The target is a putative restriction endonuclease domain-containing protein from Anaerolineae; the chain shown may be one domain of it. The binder is a 65-residue minibinder built from short helices.

Target: MVARERLTTEEFDHIASLPENREKRLEFIGREIVEVVSNNYASEITMKLATYLGMYLLTHPAGHMTGPDGGYIVSGERYMPDIAIVSSARQPESSHDAWNPNAPDLAVEVLSPTDEPSNLRIKIVNYLRAGTTVWVVDPNKQQVETYIPDMAPQTLTVVDTLTGGALLPDFELAVKDIFPANHPPSE

Starting binder: MSRREYLRKEIKEIEPELSDEELEGTLDDLEVVKDIFSVEEIIKFFESGNGDALLDYAKRLKKNQ

Computed backbone of the complex, before any changes:
């Protein structure tokens, strides 16, 4: 069996810093460069959820939120979650780093058709190892999988409520409200 | 070939330094995540150098019931 060549983190950081890659959303997953490409539907869902989280943070000052361009060092890898929240306790002031060395307290990953399932699984495990809670939002299934460190994962459907637990006290969002209501899937 | 036998073969090839005892212990821990990750996903963890992260996750799940 032929082993694939794997990059070092230094090699990834160099490649990601090149001018020709400035416009790309590149992640370092499983010692490989992965370009992430979204679509309009996933972006709409991301922005809808980010709006609810942003409104919560305005009245519950708890941390810093980033969108898809925010990069993080997570268990030695390099991820750009669709939404991330870093608590004020972990990070008192805004980060100016290209790759934030503070892993987020919450990472939200909104699935798109180009996502490789094994890459997502690696990210989830490394997020959890770093103490990050993960919400995986599946637009096709209209589900949210929640991963909390040291706990078994849970699947929430459109009849369930997504809660912030201890991380985001009093945050509640009906799962159905994450997804656009104007058109059911054809299948 | 069983799921366990296949994983034993693939993981030993990726990490040949594991003793037989360490490998069986690894396979025991991986049973905890059999309903979370496919065989192909588990192998990808080891091939990518993230096998330790996966085992840490499995051990944490085991402790928390």
């Amino acid at each position: 069996m032929v082993a694939r060549e794997r990059l070092t983190t230094e090699e990834f950081d160099h490649i990601a810093s090149l001018p020709e890659n400035r416009e790309k959303r590149l992640e370092f997953i499983g010692r490989e460069i992965v370009e992430v490409v979204s679509n309009n539907y996933a972006s709409e869902i991301t922005m809808k959820l980010a709006t609810y989280l942003g409104m919560y943070l305005l009245t519950h000052p708890a941390g810093h939120m980033t969108g898809p361009d925010g990069g993080y060092i997570v268990s030695g890898e390099r991820y750009m979650p669709d939404i991330a929240i870093v608590s004020s306790a972990r990070q008192p002031e805004s980060s100016h780093d290209a790759w934030n060395p503070n892993a987020p307290d919450l990472a939200v990953e909104v699935l798109s058709p180009t996502d490789e399932p094994s890459n997502l699984r690696i990210k989830i495990v490394n997020y959890l190892r770093a103490g990050t809670t993960v919400w995986v939002v599946d637009p096709n299934k209209q589900q949210v999988e929640t991963y909390i460190p040291d706990m078994a994962p849970q699947t929430l459907t459109v009849v369930d409520t997504l809660t912030g637990g201890a991380l985001l006290p009093d945050f509640e969002l009906a799962v159905k409200d994450i997804f656009p209501a104007n058109h059911p899937p054809s299948e | 070939m069983s799921r366990r036998e296949y994983l034993r073969k693939e993981i030993k090839e990726i990490e040949p330094e594991l003793s037989d005892e360490e490998l069986e212990g690894t396979l025991d821990d991986l049973e905890v995540v059999k309903d979370i990750f496919s065989v192909e996903e588990i192998i990808k963890f080891f091939e990518s150098g993230n096998g330790d992260a996966l085992l840490d996750y499995a051990k944490r799940l085991k402790k928390n019931q």

The site centers on a target helix running from Ser118 to Arg129. It offers a greasy strip (Ile122, Val125, Leu128) flanked by two positive charges, Arg121 and Arg129. Around it lie the loop from Ile148 to Pro153, which carries the acidic Asp150, and a second loop at Gly30 and Arg31. Glu77 adds another negative charge nearby.

The starting binder meets this surface mainly with its helices 3 and 4. Phe37 and Phe45 cover the greasy strip, Glu41 and Asp56 pair with the two arginines, and Arg60 pairs with Asp150.

Structures and outcomes alike are computed: each verdict rests on how a structure prediction model scores the interface, not on a laboratory assay. Whether any of these designs really binds is unknown. Each mutant is compared with the reference, the best design so far.

## Mutant 1: E13I/A53E

The E13I/A53E substitution is predicted to be neutral with respect to affinity for the target, so the reference stays. Glu13, in binder helix 1, has no steady target contact, and neither does Ile13. Ala53, in helix 4, lies against the target's Arg129; Glu53 stays there and adds a salt bridge. Elsewhere, the binder loses the backbone hydrogen bond from Ile36 to Arg121 and those from Asn50 to Glu77 and Asn126. These losses may offset the new charge pair.

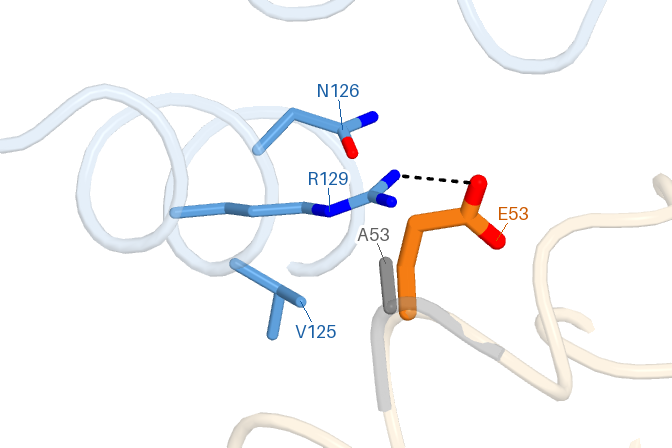
Close-up of A53E beside the target's Val125, Asn126 and Arg129, with the old side chain in gray, the new one in orange and the target's residues in blue. Throughout, dashed lines are the polar contacts of just the one model drawn; a bond that most other predictions lack is treated as absent in the text.

## Mutant 2: Y57V

After Y57V, the binder likely binds more loosely, according to the prediction, and the reference is kept. Tyr57, in binder helix 4, rests on the target's Val125 and Leu128. Val57 still reaches both and also meets Arg129, while Asp52 gains a salt bridge with Arg129. The contact list therefore does not show a loss. A plausible reason is that valine is smaller and lacks the aromatic ring, so it covers less of this greasy surface.

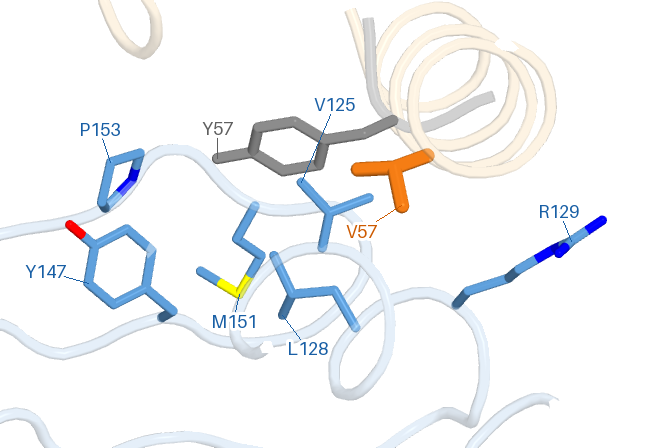
Close-up of Y57V, with the target's Val125, Leu128, Arg129, Tyr147, Met151 and Pro153.

## Mutant 3: D52E

With D52E, the predicted hold of the binder on the target is unchanged, and the reference stands. Asp52 sits in binder helix 4, at the edge of the interface, where it makes only slight contact with the target's Arg129. Glu52 does the same. Both side chains are acidic, which probably explains why the longer one makes so little difference.

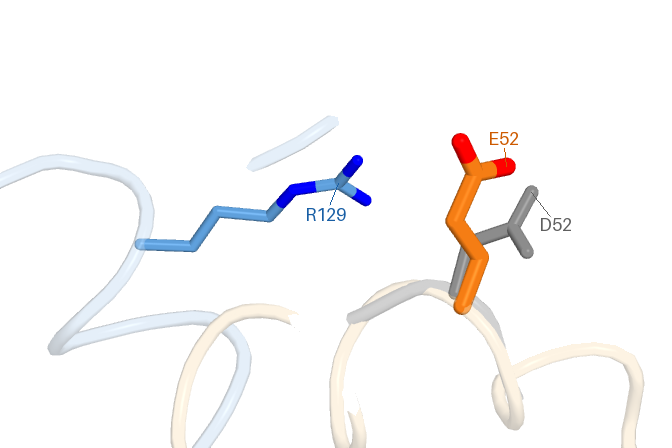
Close-up of D52E near the target's Arg129.

## Mutant 4: K44I

The K44I variant looks, in the model, like neither a better nor a worse binder than the reference, which remains in place. Lys44, in binder helix 3, lies against the target's Ser118 and Ile122. Ile44 touches Gly30 instead. Contacts from Ser48 to Gly30 and from Asn64 to Asp150 disappear, as does the hydrogen bond from Asn50 to Glu77. The contacts alone would suggest a loss, and they do not explain the even result.

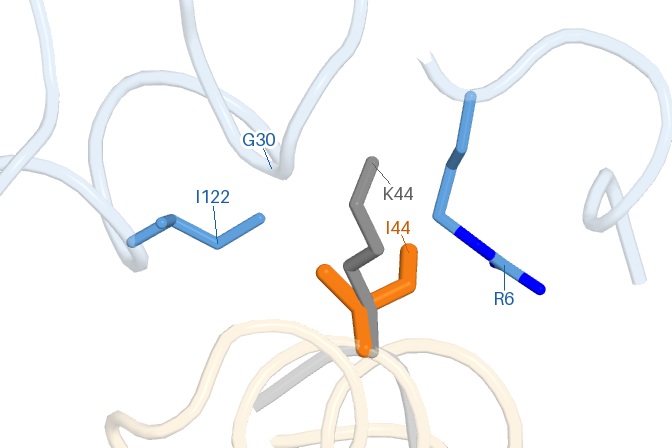
Close-up of K44I, the old binder laid onto the new pose, with the target's Arg6, Gly30 and Ile122.

## Mutant 5: L54F

The L54F substitution is predicted to reduce affinity for the target sharply, and the reference is retained. Leu54, in binder helix 4, only grazes the target's Val125. Phe54 cannot be placed with confidence, so its contacts say little. The bulkier aromatic ring may simply be too large for this position.

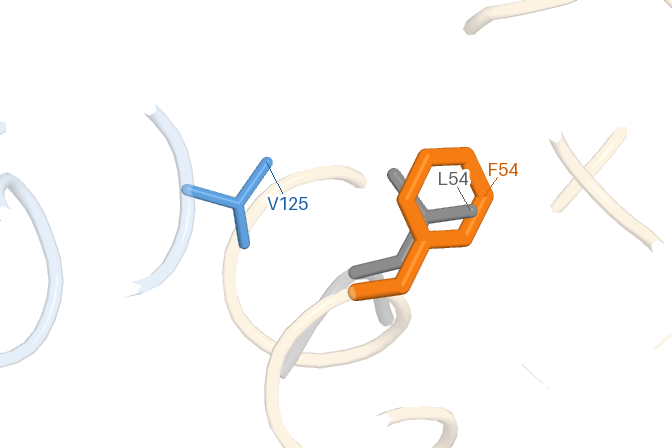
Close-up of L54F near the target's Val125.

## Mutant 6: K34A/N50Q

After K34A/N50Q, the binder likely binds tighter, as the model sees it, and this mutant becomes the reference. Position 34, in binder helix 2, has no steady target contact with either residue. Asn50, in helix 4, hydrogen-bonds to the target's Glu77 and Asn126; Gln50 keeps both bonds and also lies against Gly30 and Ile122. The backbone hydrogen bond from Ile36 to Arg121 is lost. The longer side chain at position 50 may help through its added contacts, but the two changes come together and their effects cannot be separated.

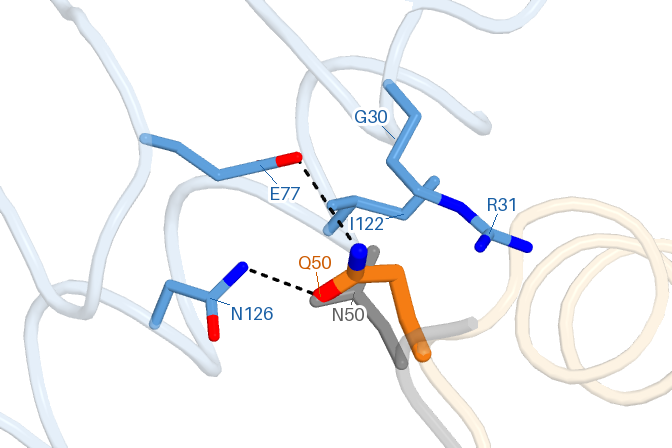
Close-up of N50Q, with the target's Gly30, Arg31, Glu77, Ile122 and Asn126.

## Mutant 7: Y57I

With Y57I, the predicted hold of the binder on the target loosens greatly, and the reference stays. Tyr57 again starts out against the target's Val125 and Leu128. Ile57 keeps Leu128, gives up Val125 and touches Arg129. Ile36 regains its backbone hydrogen bond to Arg121, but Arg60 and Asn64 lose their packing against Asp150, and Leu61 loses Met151. As with valine, the missing aromatic ring is a likely cause.

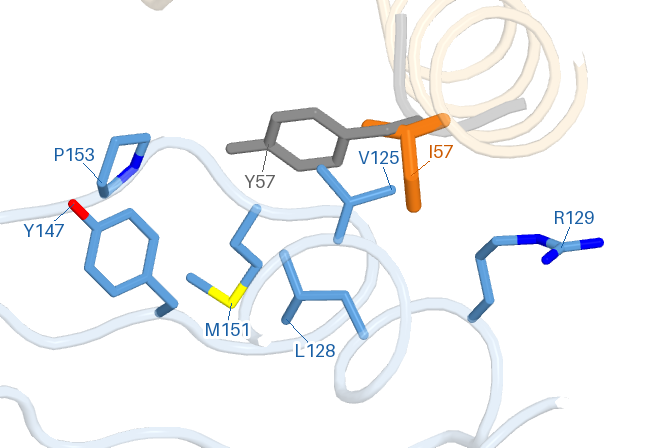
Close-up of Y57I, with the target's Val125, Leu128, Arg129, Tyr147, Met151 and Pro153.

## Mutant 8: S48Q

The S48Q variant looks, by prediction, like neither a better nor a worse binder than the reference, which is unchanged. Ser48, in binder helix 3, lies against the target's Gly30. Gln48 keeps that contact and reaches Ile122 as well, while the backbone hydrogen bond from Glu47 to Arg6 disappears. The gain and the loss may roughly cancel.

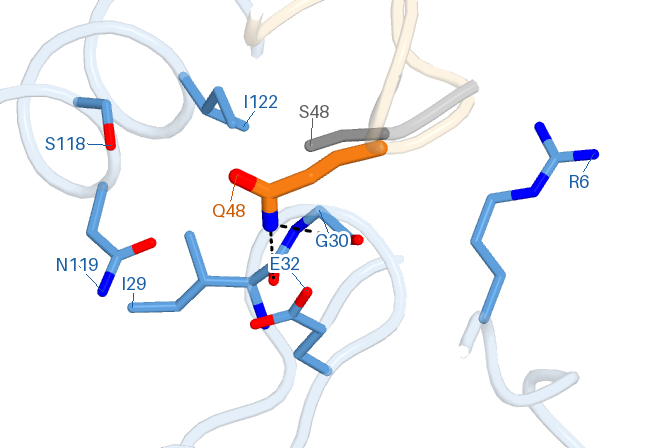
Close-up of S48Q, with the target's Arg6, Ile29, Gly30, Glu32, Ser118, Asn119 and Ile122.

## Mutant 9: F45Y/L54P

The F45Y/L54P substitution is predicted to reduce affinity for the target severely, and the reference is kept. Phe45, in binder helix 3, covers the target's Arg121, Ile122 and Val125; Leu54, in helix 4, grazes Val125. Neither Tyr45 nor Pro54 has a reliable position in the model. Proline commonly disrupts helices, which may contribute here, but the pair does not reveal how much each change costs.

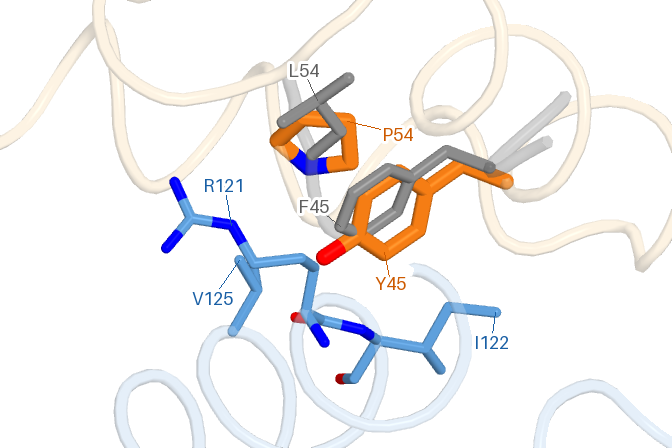
Close-up of F45Y and L54P, with the target's Arg121, Ile122 and Val125.

## Mutant 10: Q50T

After Q50T, the binder likely binds tighter, on the model's evidence, and this mutant becomes the new reference. Gln50 touches the target's Gly30 and Ile122 and hydrogen-bonds to Glu77 and Asn126. Thr50 keeps only Ile122. Elsewhere, Ile36 regains its backbone hydrogen bond to Arg121, Ala53 meets Val125, and the Tyr57 side chain hydrogen-bonds to the backbone of Met151, though Tyr57 leaves Val125 and Asn64 no longer packs against Asp150. The smaller side chain may benefit the interface mainly through these neighbors.

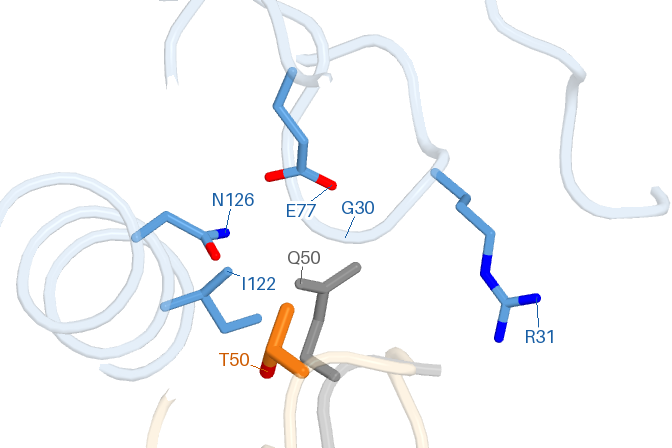
Close-up of Q50T, with the target's Gly30, Arg31, Glu77, Ile122 and Asn126.

## Mutant 11: T50E

With T50E, the predicted hold of the binder on the target loosens, and the reference remains. Thr50 lies against the target's Ile122. Glu50 does too, but it brings a negative charge close to the negative Glu77, and this repulsion is a likely reason for the result. Tyr57 returns to Val125 but loses its hydrogen bond to the Met151 backbone, and Ile36 loses its own to Arg121.

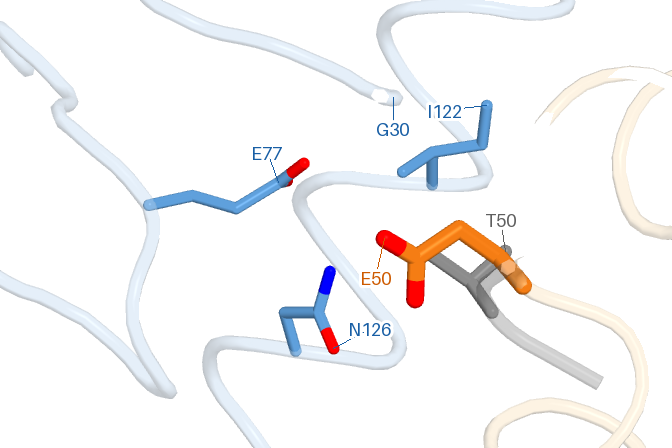
Close-up of T50E, with the target's Gly30, Glu77, Ile122 and Asn126.

## Mutant 12: T50H

The T50H variant looks, in the prediction, like a worse binder than the reference, which stays. Where Thr50 touches only the target's Ile122, His50 adds contacts with Gly30 and Glu77 and a hydrogen bond to Glu77. Yet two side-chain hydrogen bonds to the target's backbone vanish: Tyr57 to Met151 and Arg60 to Leu128. Their loss may outweigh the local gains.

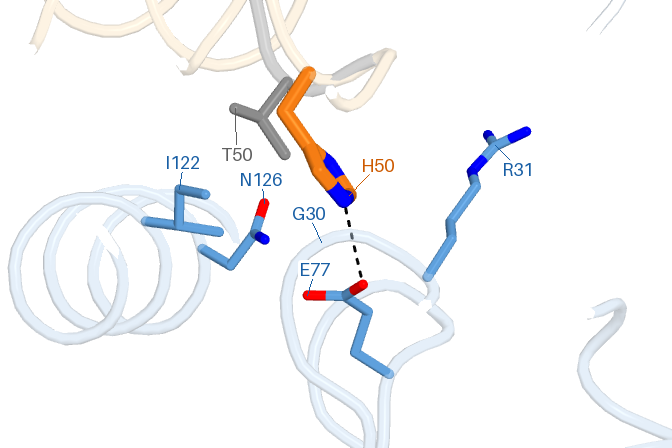
Close-up of T50H, with the target's Gly30, Arg31, Glu77, Ile122 and Asn126.

## Mutant 13: R60F

The R60F substitution is predicted to reduce affinity for the target drastically, and the reference is retained. Arg60, in binder helix 4, hydrogen-bonds to the backbone of the target's Leu128 and lies against Asp150. Phe60 touches Asp150 and Met151, but the hydrogen bond is gone and the whole binder shifts its pose. An uncharged ring offers nothing to balance the acid of Asp150, which probably accounts for part of the loss.

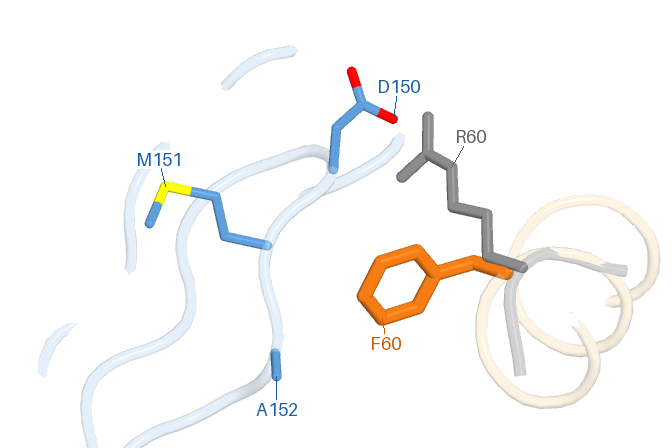
Close-up of R60F, the old binder laid onto the new pose, with the target's Asp150, Met151 and Ala152.

## Mutant 14: F45I

After F45I, the binder likely binds tighter, in the model's estimate, and this mutant becomes the reference. Ile45 touches the same target residues as Phe45: Arg121, Ile122 and Val125. Around it, Thr50 now meets Asn126, Leu54 packs against Val125 and Tyr57 reaches Pro149. The smaller aliphatic side chain may let its neighbors settle closer while still covering the greasy strip.

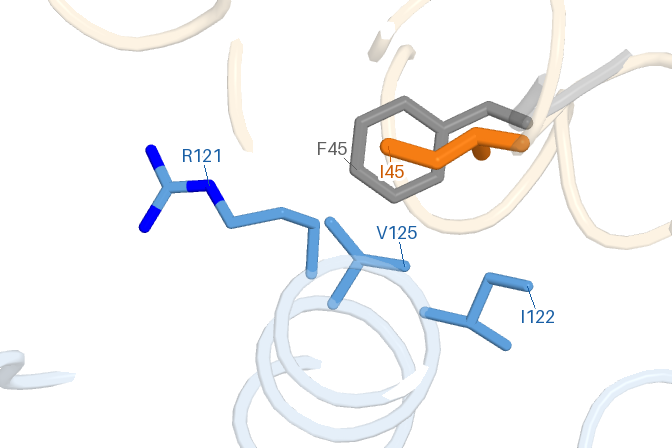
Close-up of F45I, with the target's Arg121, Ile122 and Val125.

## Mutant 15: T50N

With T50N, the predicted hold of the binder on the target is unchanged, and the reference stands. Thr50 packs against the target's Asn126; Asn50 hydrogen-bonds to it instead. One modest contact seems to replace another of similar worth.

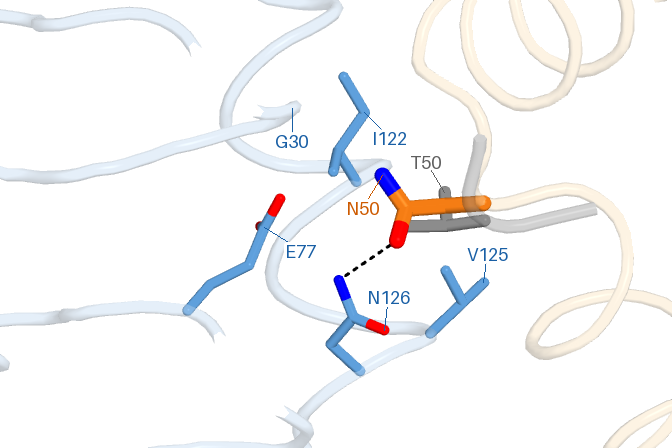
Close-up of T50N, with the target's Gly30, Glu77, Ile122, Val125 and Asn126.

## The final design

The best design is the F45I mutant, which differs from the starting binder by K34A/F45I/N50T. It is predicted to be a far better binder than the start.

Final binder: MSRREYLRKEIKEIEPELSDEELEGTLDDLEVVADIFSVEEIIKIFESGTGDALLDYAKRLKKNQ

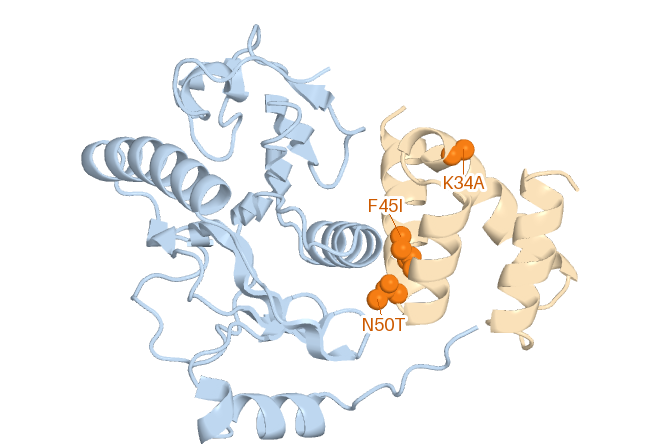
The whole final complex, with the target in pale blue, the binder in pale orange and the side chains that differ from the start as orange spheres.

## What this target wants from a binder

The predictions favor a greasy center framed by matched charges. At position 45, facing Arg121, Ile122 and Val125, they prefer isoleucine to phenylalanine; tyrosine was tried only alongside L54P, so its own effect is unknown. Position 57 calls for tyrosine, since valine and isoleucine both cost affinity in the model. Position 60 calls for arginine, opposite Asp150, rather than a neutral ring.

Position 50 favors a small, uncharged side chain. Threonine improves on glutamine, and asparagine matches threonine in the final design. Glutamate is best avoided near Glu77, and histidine also scores worse despite its hydrogen bond there. At position 54, leucine is safer than phenylalanine; proline is suspect, but its case is tied to F45Y.

Positions 44, 48 and 52 tolerate the changes tried, and 53 appears to, though it was tested only together with E13I. The value of K34A remains open, because it arrived with N50Q. Glu41 and Asp56, which pair with Arg121 and Arg129, were never varied; keeping them is sensible on charge alone.